# Designing a minibinder against a phage tail assembly protein

Target, a phage tail assembly protein from Gammaproteobacteria: MTEKTTTAADTDQEAAKNPNETVVALDYPLKRGSKQVHEIVVRKPRAGALRGVSLTDVLQMEVTALNKVLPRITDPALSETELRDIDPADLFQLGGAVTGFLLPRKYREEASE

Starting binder, 66 residues: DDDDDELEFLIELLKILQEVIEKLKKMAKGADKRMRKYIREYIRWLENIIDAIERDIRDIIKKKDS

The binder's two helices lay across a hydrophobic site formed by target Leu59, Met61, Phe92, Leu103 and Tyr107, with acidic Asp27 and Asp87 at one end and basic Lys106 at the other. All structures and outcomes here were computed, not measured, and real binding may differ. Each variant was made from and compared with the template, the best design up to that point.

## 1. Leu17Tyr/Met35His/Asp56Pro

Leu17 had touched target Leu103, Met35 target Pro88, Ala89 and Phe92, and Asp56 target Lys106 and Tyr107. Following these substitutions, predicted binding was far weaker. The binder shifted, His35 missed target Ala89, and Pro56 lost aspartate's salt bridge and hydrogen bond. Proline probably also distorted the second helix.

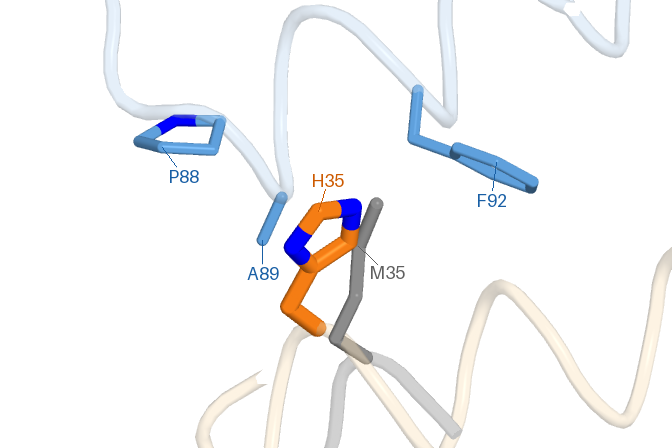
Met35His beside target Pro88, Ala89 and Phe92, with the old side chain gray, the new orange and the target blue. Each close-up shows one of several predicted models, with close polar atoms joined by dashes; some don't hold up in repeat predictions, and the text doesn't count them.

## 2. Lys23Leu/Arg34Lys/Met35Gly

Lys23 had met target Gln60, Arg34 had formed salt bridges with target Asp27 and Asp87, and Met35 had covered target Phe92. The variant was dropped, with far worse predicted binding. It could not be placed reliably, leaving its contacts unknown; glycine may have loosened the helix.

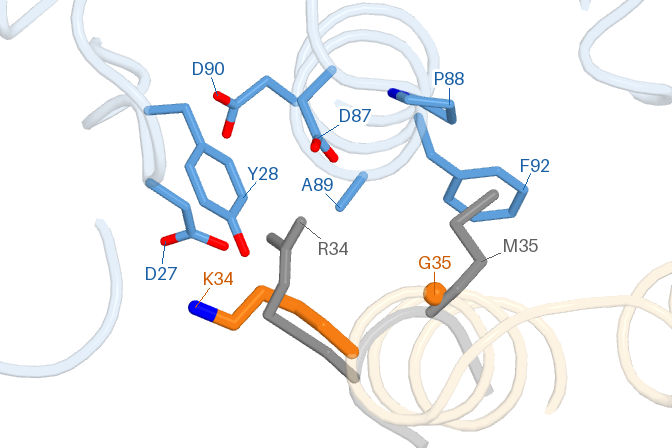
Arg34Lys/Met35Gly with target Asp27, Asp87 and Phe92.

## 3. Leu17Met/Lys23Arg/Asp56Ile

Leu17 had rested on target Leu103 and Lys23 on target Gln60, while Asp56 bonded to target Lys106 and Tyr107. Together, the substitutions were predicted to disfavor binding. Met17 kept its contact and Arg23 added a hydrogen bond, but Ile56 lost both polar links, the likeliest cost.

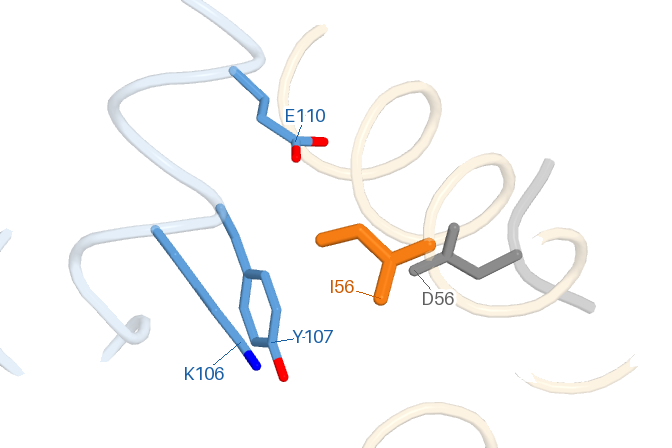
Asp56Ile with target Lys106 and Tyr107.

## 4. Arg34Asn/Trp45Leu/Ile53Val

Arg34 had engaged the target's aspartates, Trp45 target Thr99, Gly100, Leu103 and Arg108, and Ile53 target Tyr107. With these changes, modelled binding was much weaker. Val53 kept its partner, but Asn34 made no salt bridges and Leu45 reached only target Ala111. Lost charge and aromatic surface probably both mattered.

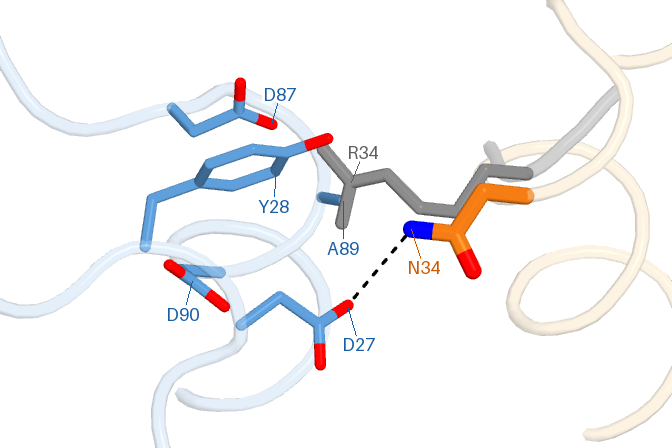
Arg34Asn with target Asp27 and Asp87.

## 5. Leu24Ala/Tyr42Val/Ile53Ala

Leu24 and Tyr42 had shared target Phe92, Tyr42 also hydrogen-bonding to the target's Leu59 backbone, and Ile53 had met target Tyr107. This variant was discarded, as computed binding was far worse. No dependable complex emerged; three smaller side chains plausibly removed too much hydrophobic surface.

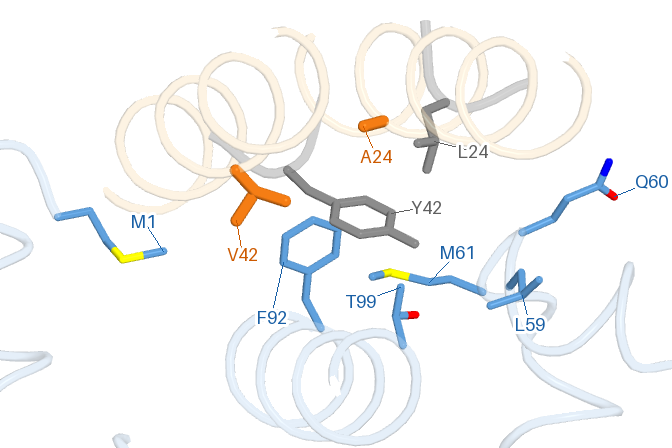
Leu24Ala/Tyr42Val with target Leu59, Met61 and Phe92.

## 6. Lys23His/Met35Leu/Ala52Phe

Lys23 had touched target Gln60, Met35 the patch around target Phe92, and Ala52 only target Tyr107. As a set, the substitutions were predicted to favor binding, and this became the template. His23 added a hydrogen bond to target Glu62, Leu35 preserved methionine's contacts, and Phe52 extended to target Glu110 and Ala111. The broader coverage may have helped.

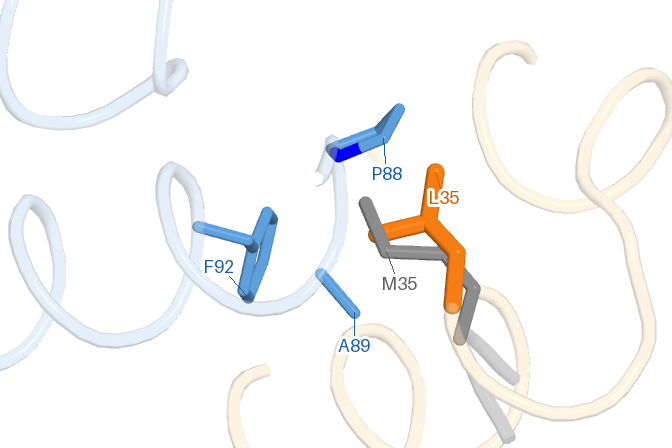
Met35Leu with target Pro88, Ala89 and Phe92.

## 7. Leu17Met/Leu24Ile/Asp56Trp

Leu17 had contacted target Leu103, Leu24 target Phe92, and Asp56 target Lys106 and Tyr107. After substitution, the binder was expected to bind more weakly. Ile24 gained target Gln60 and Met61, but Met17 only grazed its partner and Trp56 lacked aspartate's polar bonds, losses that apparently outweighed the gain.

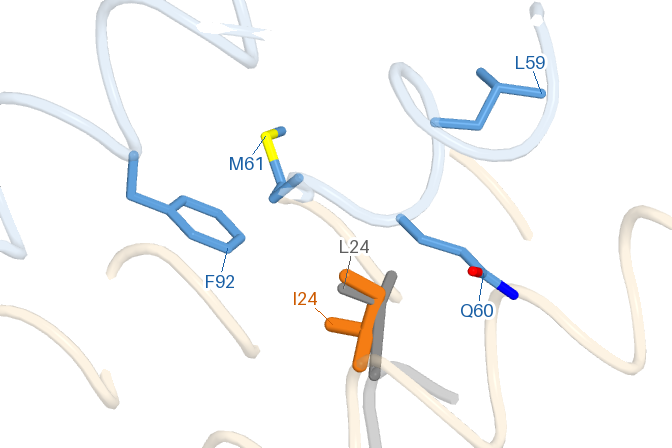
Leu24Ile with target Gln60, Met61 and Phe92.

## 8. Leu35Ile/Asn48Leu/Phe52Arg

Leu35 had reached target Phe92, while Asn48 and Phe52 both touched target Ala111. The variant was dropped for worse predicted binding. Leu48 held its contact, and Arg52 traded target Ala111 for a salt bridge with target Glu110. Ile35 and Leu24 both left target Phe92, a plausible cause.

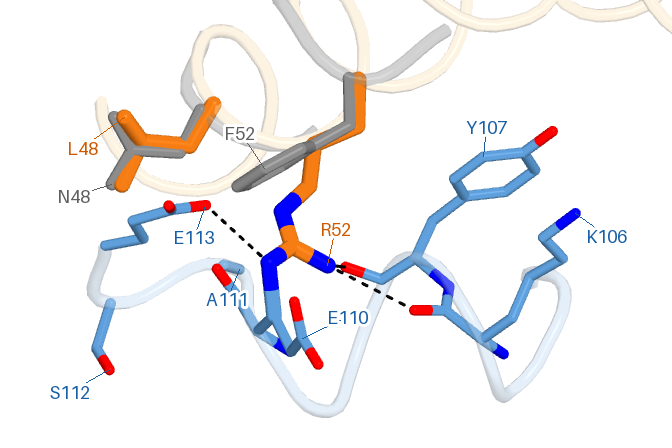
Asn48Leu/Phe52Arg with target Tyr107, Glu110 and Ala111.

## 9. Leu13Gln/Trp45Phe/Arg55Lys

Leu13 had lain against target Pro104 and Trp45 against target Gly100 and Leu103; Arg55 had paired with target Glu110. Jointly, the changes appeared to disfavor modelled binding. Gln13 and Lys55 made no lasting contacts, and Phe45 exchanged target Gly100 for Ala111, suggesting too sparse an interface here.

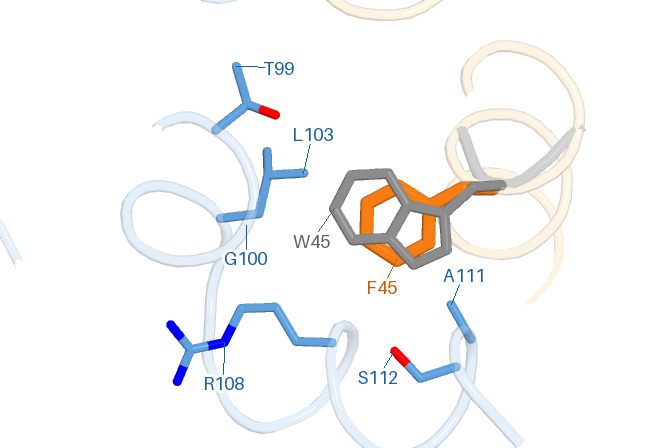
Trp45Phe with target Gly100, Leu103 and Ala111.

## 10. Leu10Pro/Arg34Trp/Ile39Leu

Leu10 had met target Tyr107, Arg34 the target's aspartates, and Ile39 target Phe92. Following the substitutions, predicted binding fell sharply. Trp34 touched target Ala89 without replacing the salt bridges, Leu39 lost contact, and Pro10 hardly reached its partner. Proline may also have disturbed the first helix.

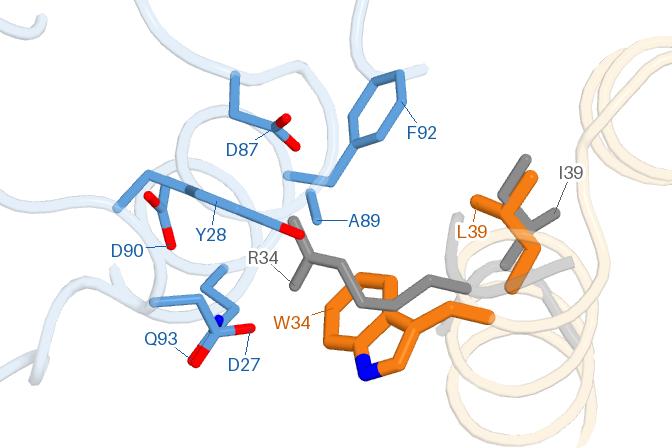
Arg34Trp/Ile39Leu with target Asp27, Ala89 and Phe92.

## 11. Asp4Glu/Phe52Leu/Ile53Val

Asp4 had no stable partner, whereas Phe52 and Ile53 sat against target Tyr107. The variant brought no clear gain or loss in predicted binding, and the template stayed. Glu4 remained free, while Leu52 and Val53 retained their predecessors' contacts, so somewhat smaller hydrophobic residues seemed adequate.

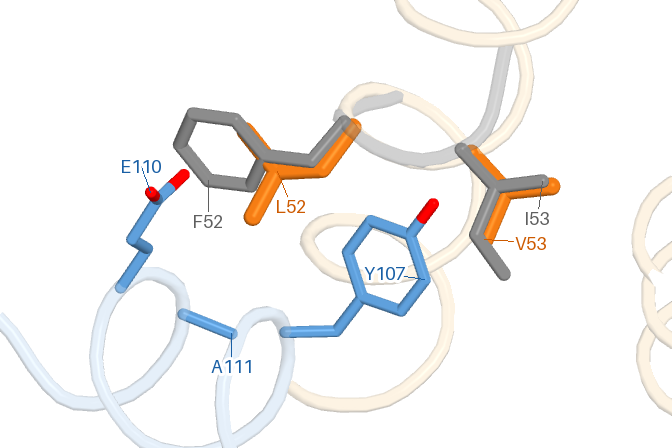
Phe52Leu/Ile53Val with target Tyr107, Glu110 and Ala111.

## 12. Glu41Ala/Tyr42Gln/Leu46Ala

Glu41 had touched target Met1, Tyr42 had hydrogen-bonded to target Leu59 and Thr99, and Leu46 had brushed target Leu103. In combination, the substitutions were computed to disfavor binding. Neither alanine held the target. Gln42 kept the bond to target Thr99, but losing the ring and the other bond probably hurt.

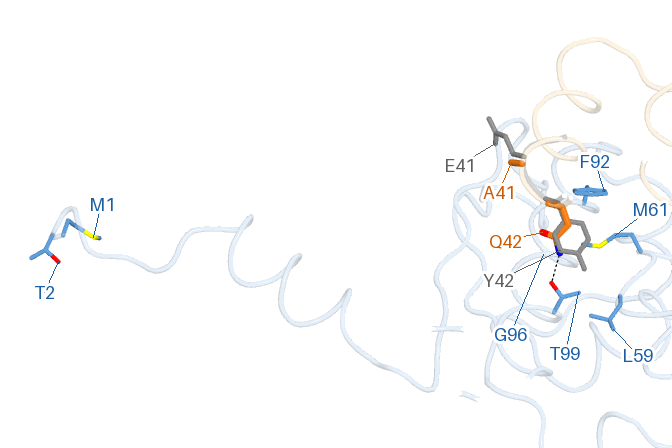
Glu41Ala/Tyr42Gln with target Met1, Leu59 and Thr99.

## 13. Glu19Thr/Val20Ser/Tyr42Phe

Glu19 had skimmed target Gln60, Val20 had covered target Leu59 and Gln60, and Tyr42 had made two hydrogen bonds. Once substituted, the binder was predicted to bind more weakly. Thr19 changed little, Ser20 lost target Gln60, and Phe42 stayed seated without either bond, suggesting a role for tyrosine's hydroxyl.

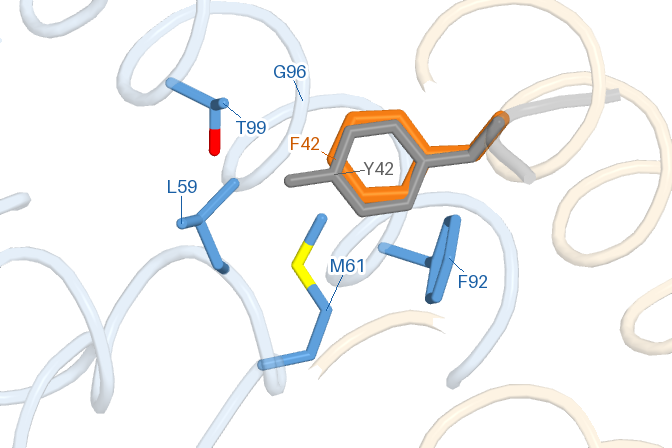
Tyr42Phe with target Leu59, Phe92 and Thr99.

## 14. Glu41Gly/Tyr42Trp/Arg55Gln

Glu41 had contacted target Met1, Tyr42 had bonded to target Leu59 and Thr99, and Arg55 to target Glu110. The variant was rejected, with much worse modelled binding. Trp42 kept the packing without the hydrogen bonds, while Gly41 and Gln55 disengaged. Glycine's flexibility may have compounded these losses.

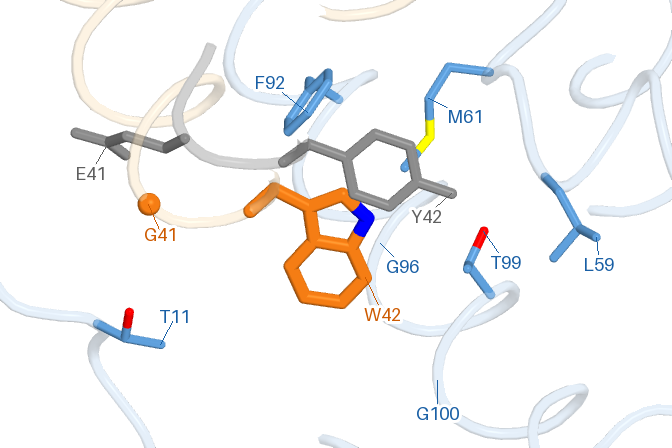
Glu41Gly/Tyr42Trp with target Leu59, Phe92 and Thr99.

## 15. Asp1Ser/Asp2Pro/Leu24Gln

Neither aspartate had held the target, and Leu24 had leaned on target Phe92. Taken together, the substitutions were predicted to favor binding, giving a new template. Gln24 kept that packing and added a hydrogen bond to the target's Gln60 backbone. This may explain the gain, although Ser1 and Pro2, still unengaged, could have contributed indirectly.

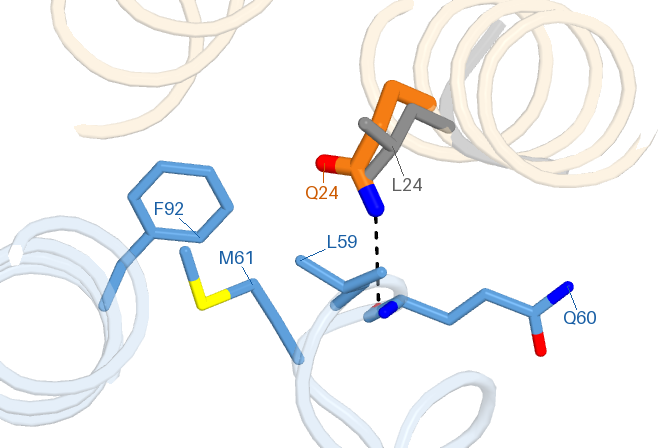
Leu24Gln with target Gln60 and Phe92.

## 16. Leu35Phe/Phe52Val/Asp56Trp

Leu35 had touched target Ala89 and Phe92, Phe52 target Tyr107, and Asp56 target Lys106 and Tyr107. After these changes, computed binding was weaker. Phe35 added target Pro88, but Val52 lost target Tyr107. Trp56 hydrogen-bonded to target Glu110, apparently a poor exchange for aspartate's bonds.

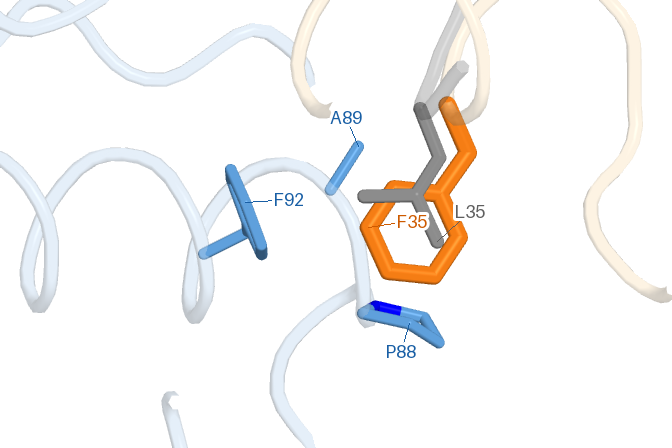
Leu35Phe with target Pro88, Ala89 and Phe92.

## 17. Leu10Val/Val20Asn/Phe52Tyr

Leu10 and Phe52 had shared target Tyr107, and Val20 had met target Leu59 and Gln60. The variant was set aside for worse predicted binding. Asn20 bonded to the target's Leu59 backbone, but Val10 scarcely reached its partner and Tyr52 lost target Ala111. Reduced packing probably dominated.

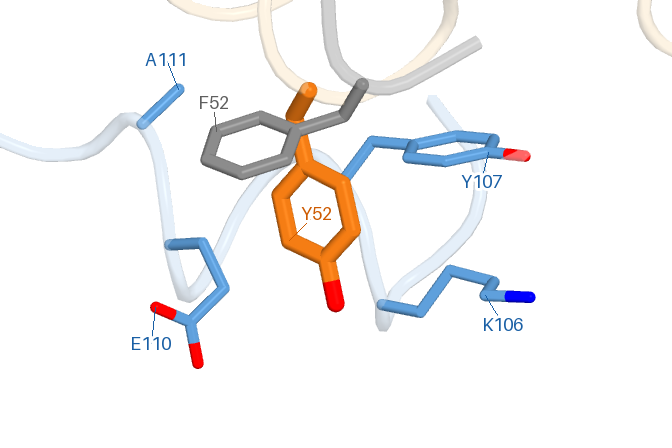
Phe52Tyr with target Tyr107, Glu110 and Ala111.

## 18. Leu13Gly/Ile39Val/Asp56Gly

Leu13 had engaged target Pro104, Ile39 target Phe92, and Asp56 target Lys106 and Tyr107. Collectively, the substitutions were expected to disfavor binding. Val39 kept its contact, but both glycines lost theirs and likely made the helices more flexible.

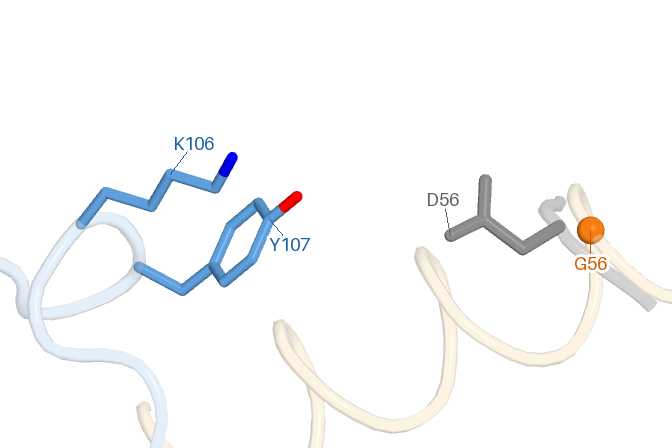
Asp56Gly with target Lys106 and Tyr107.

## 19. Leu13Val/Leu17Val/Ile53Arg

Leu13, Leu17 and Ile53 had rested on target Pro104, Leu103 and Tyr107, respectively. Following substitution, predicted binding was far weaker. Arg53 still met its partner, but neither valine did, presumably being too short.

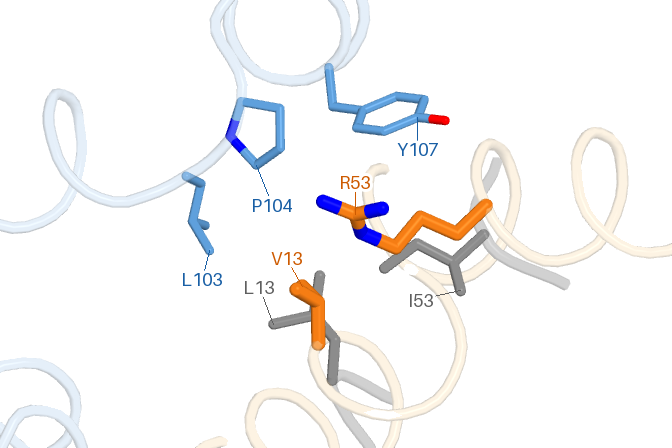
Leu13Val/Ile53Arg with target Leu103, Pro104 and Tyr107.

## The final design

The best design was variant 15, which carried Asp1Ser/Asp2Pro/Lys23His/Leu24Gln/Met35Leu/Ala52Phe. It was predicted to bind better than the starting binder, through a confidently modelled interface.

Final sequence: SPDDDELEFLIELLKILQEVIEHQKKMAKGADKRLRKYIREYIRWLENIIDFIERDIRDIIKKKDS

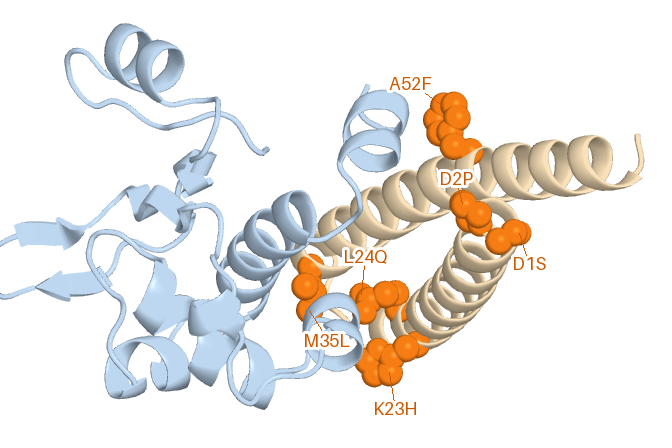
The final complex, with the target pale blue, the binder pale orange and the substituted side chains as orange spheres.

## What this target wants

Because substitutions came in threes, the preferences at single positions are inferred. The predictions favored a hydrophobic face with complementary charges at its ends: binder Arg34 against target Asp27, Asp87 and Asp90, and binder Asp56 against target Lys106 and Tyr107. Between them, they favored Tyr42, whose ring covered target Phe92 while its hydroxyl reached the target's Leu59 backbone, and the broad ring of Trp45 over target Gly100 and Leu103.

On the binder, leucine suited positions 10, 13, 17 and 35, valine 20 and isoleucine 39. Phenylalanine or leucine served at 52, and isoleucine or valine at 53. Near target Gln60, the preferred design had His23 and Gln24, side chains able both to pack and to hydrogen-bond.

The predictions disfavored variants that replaced Arg34, Tyr42, Trp45 or Asp56, shortened the contacting leucines, or put glycine or proline well inside a helix. A new polar bond generally did not make up for packing lost elsewhere.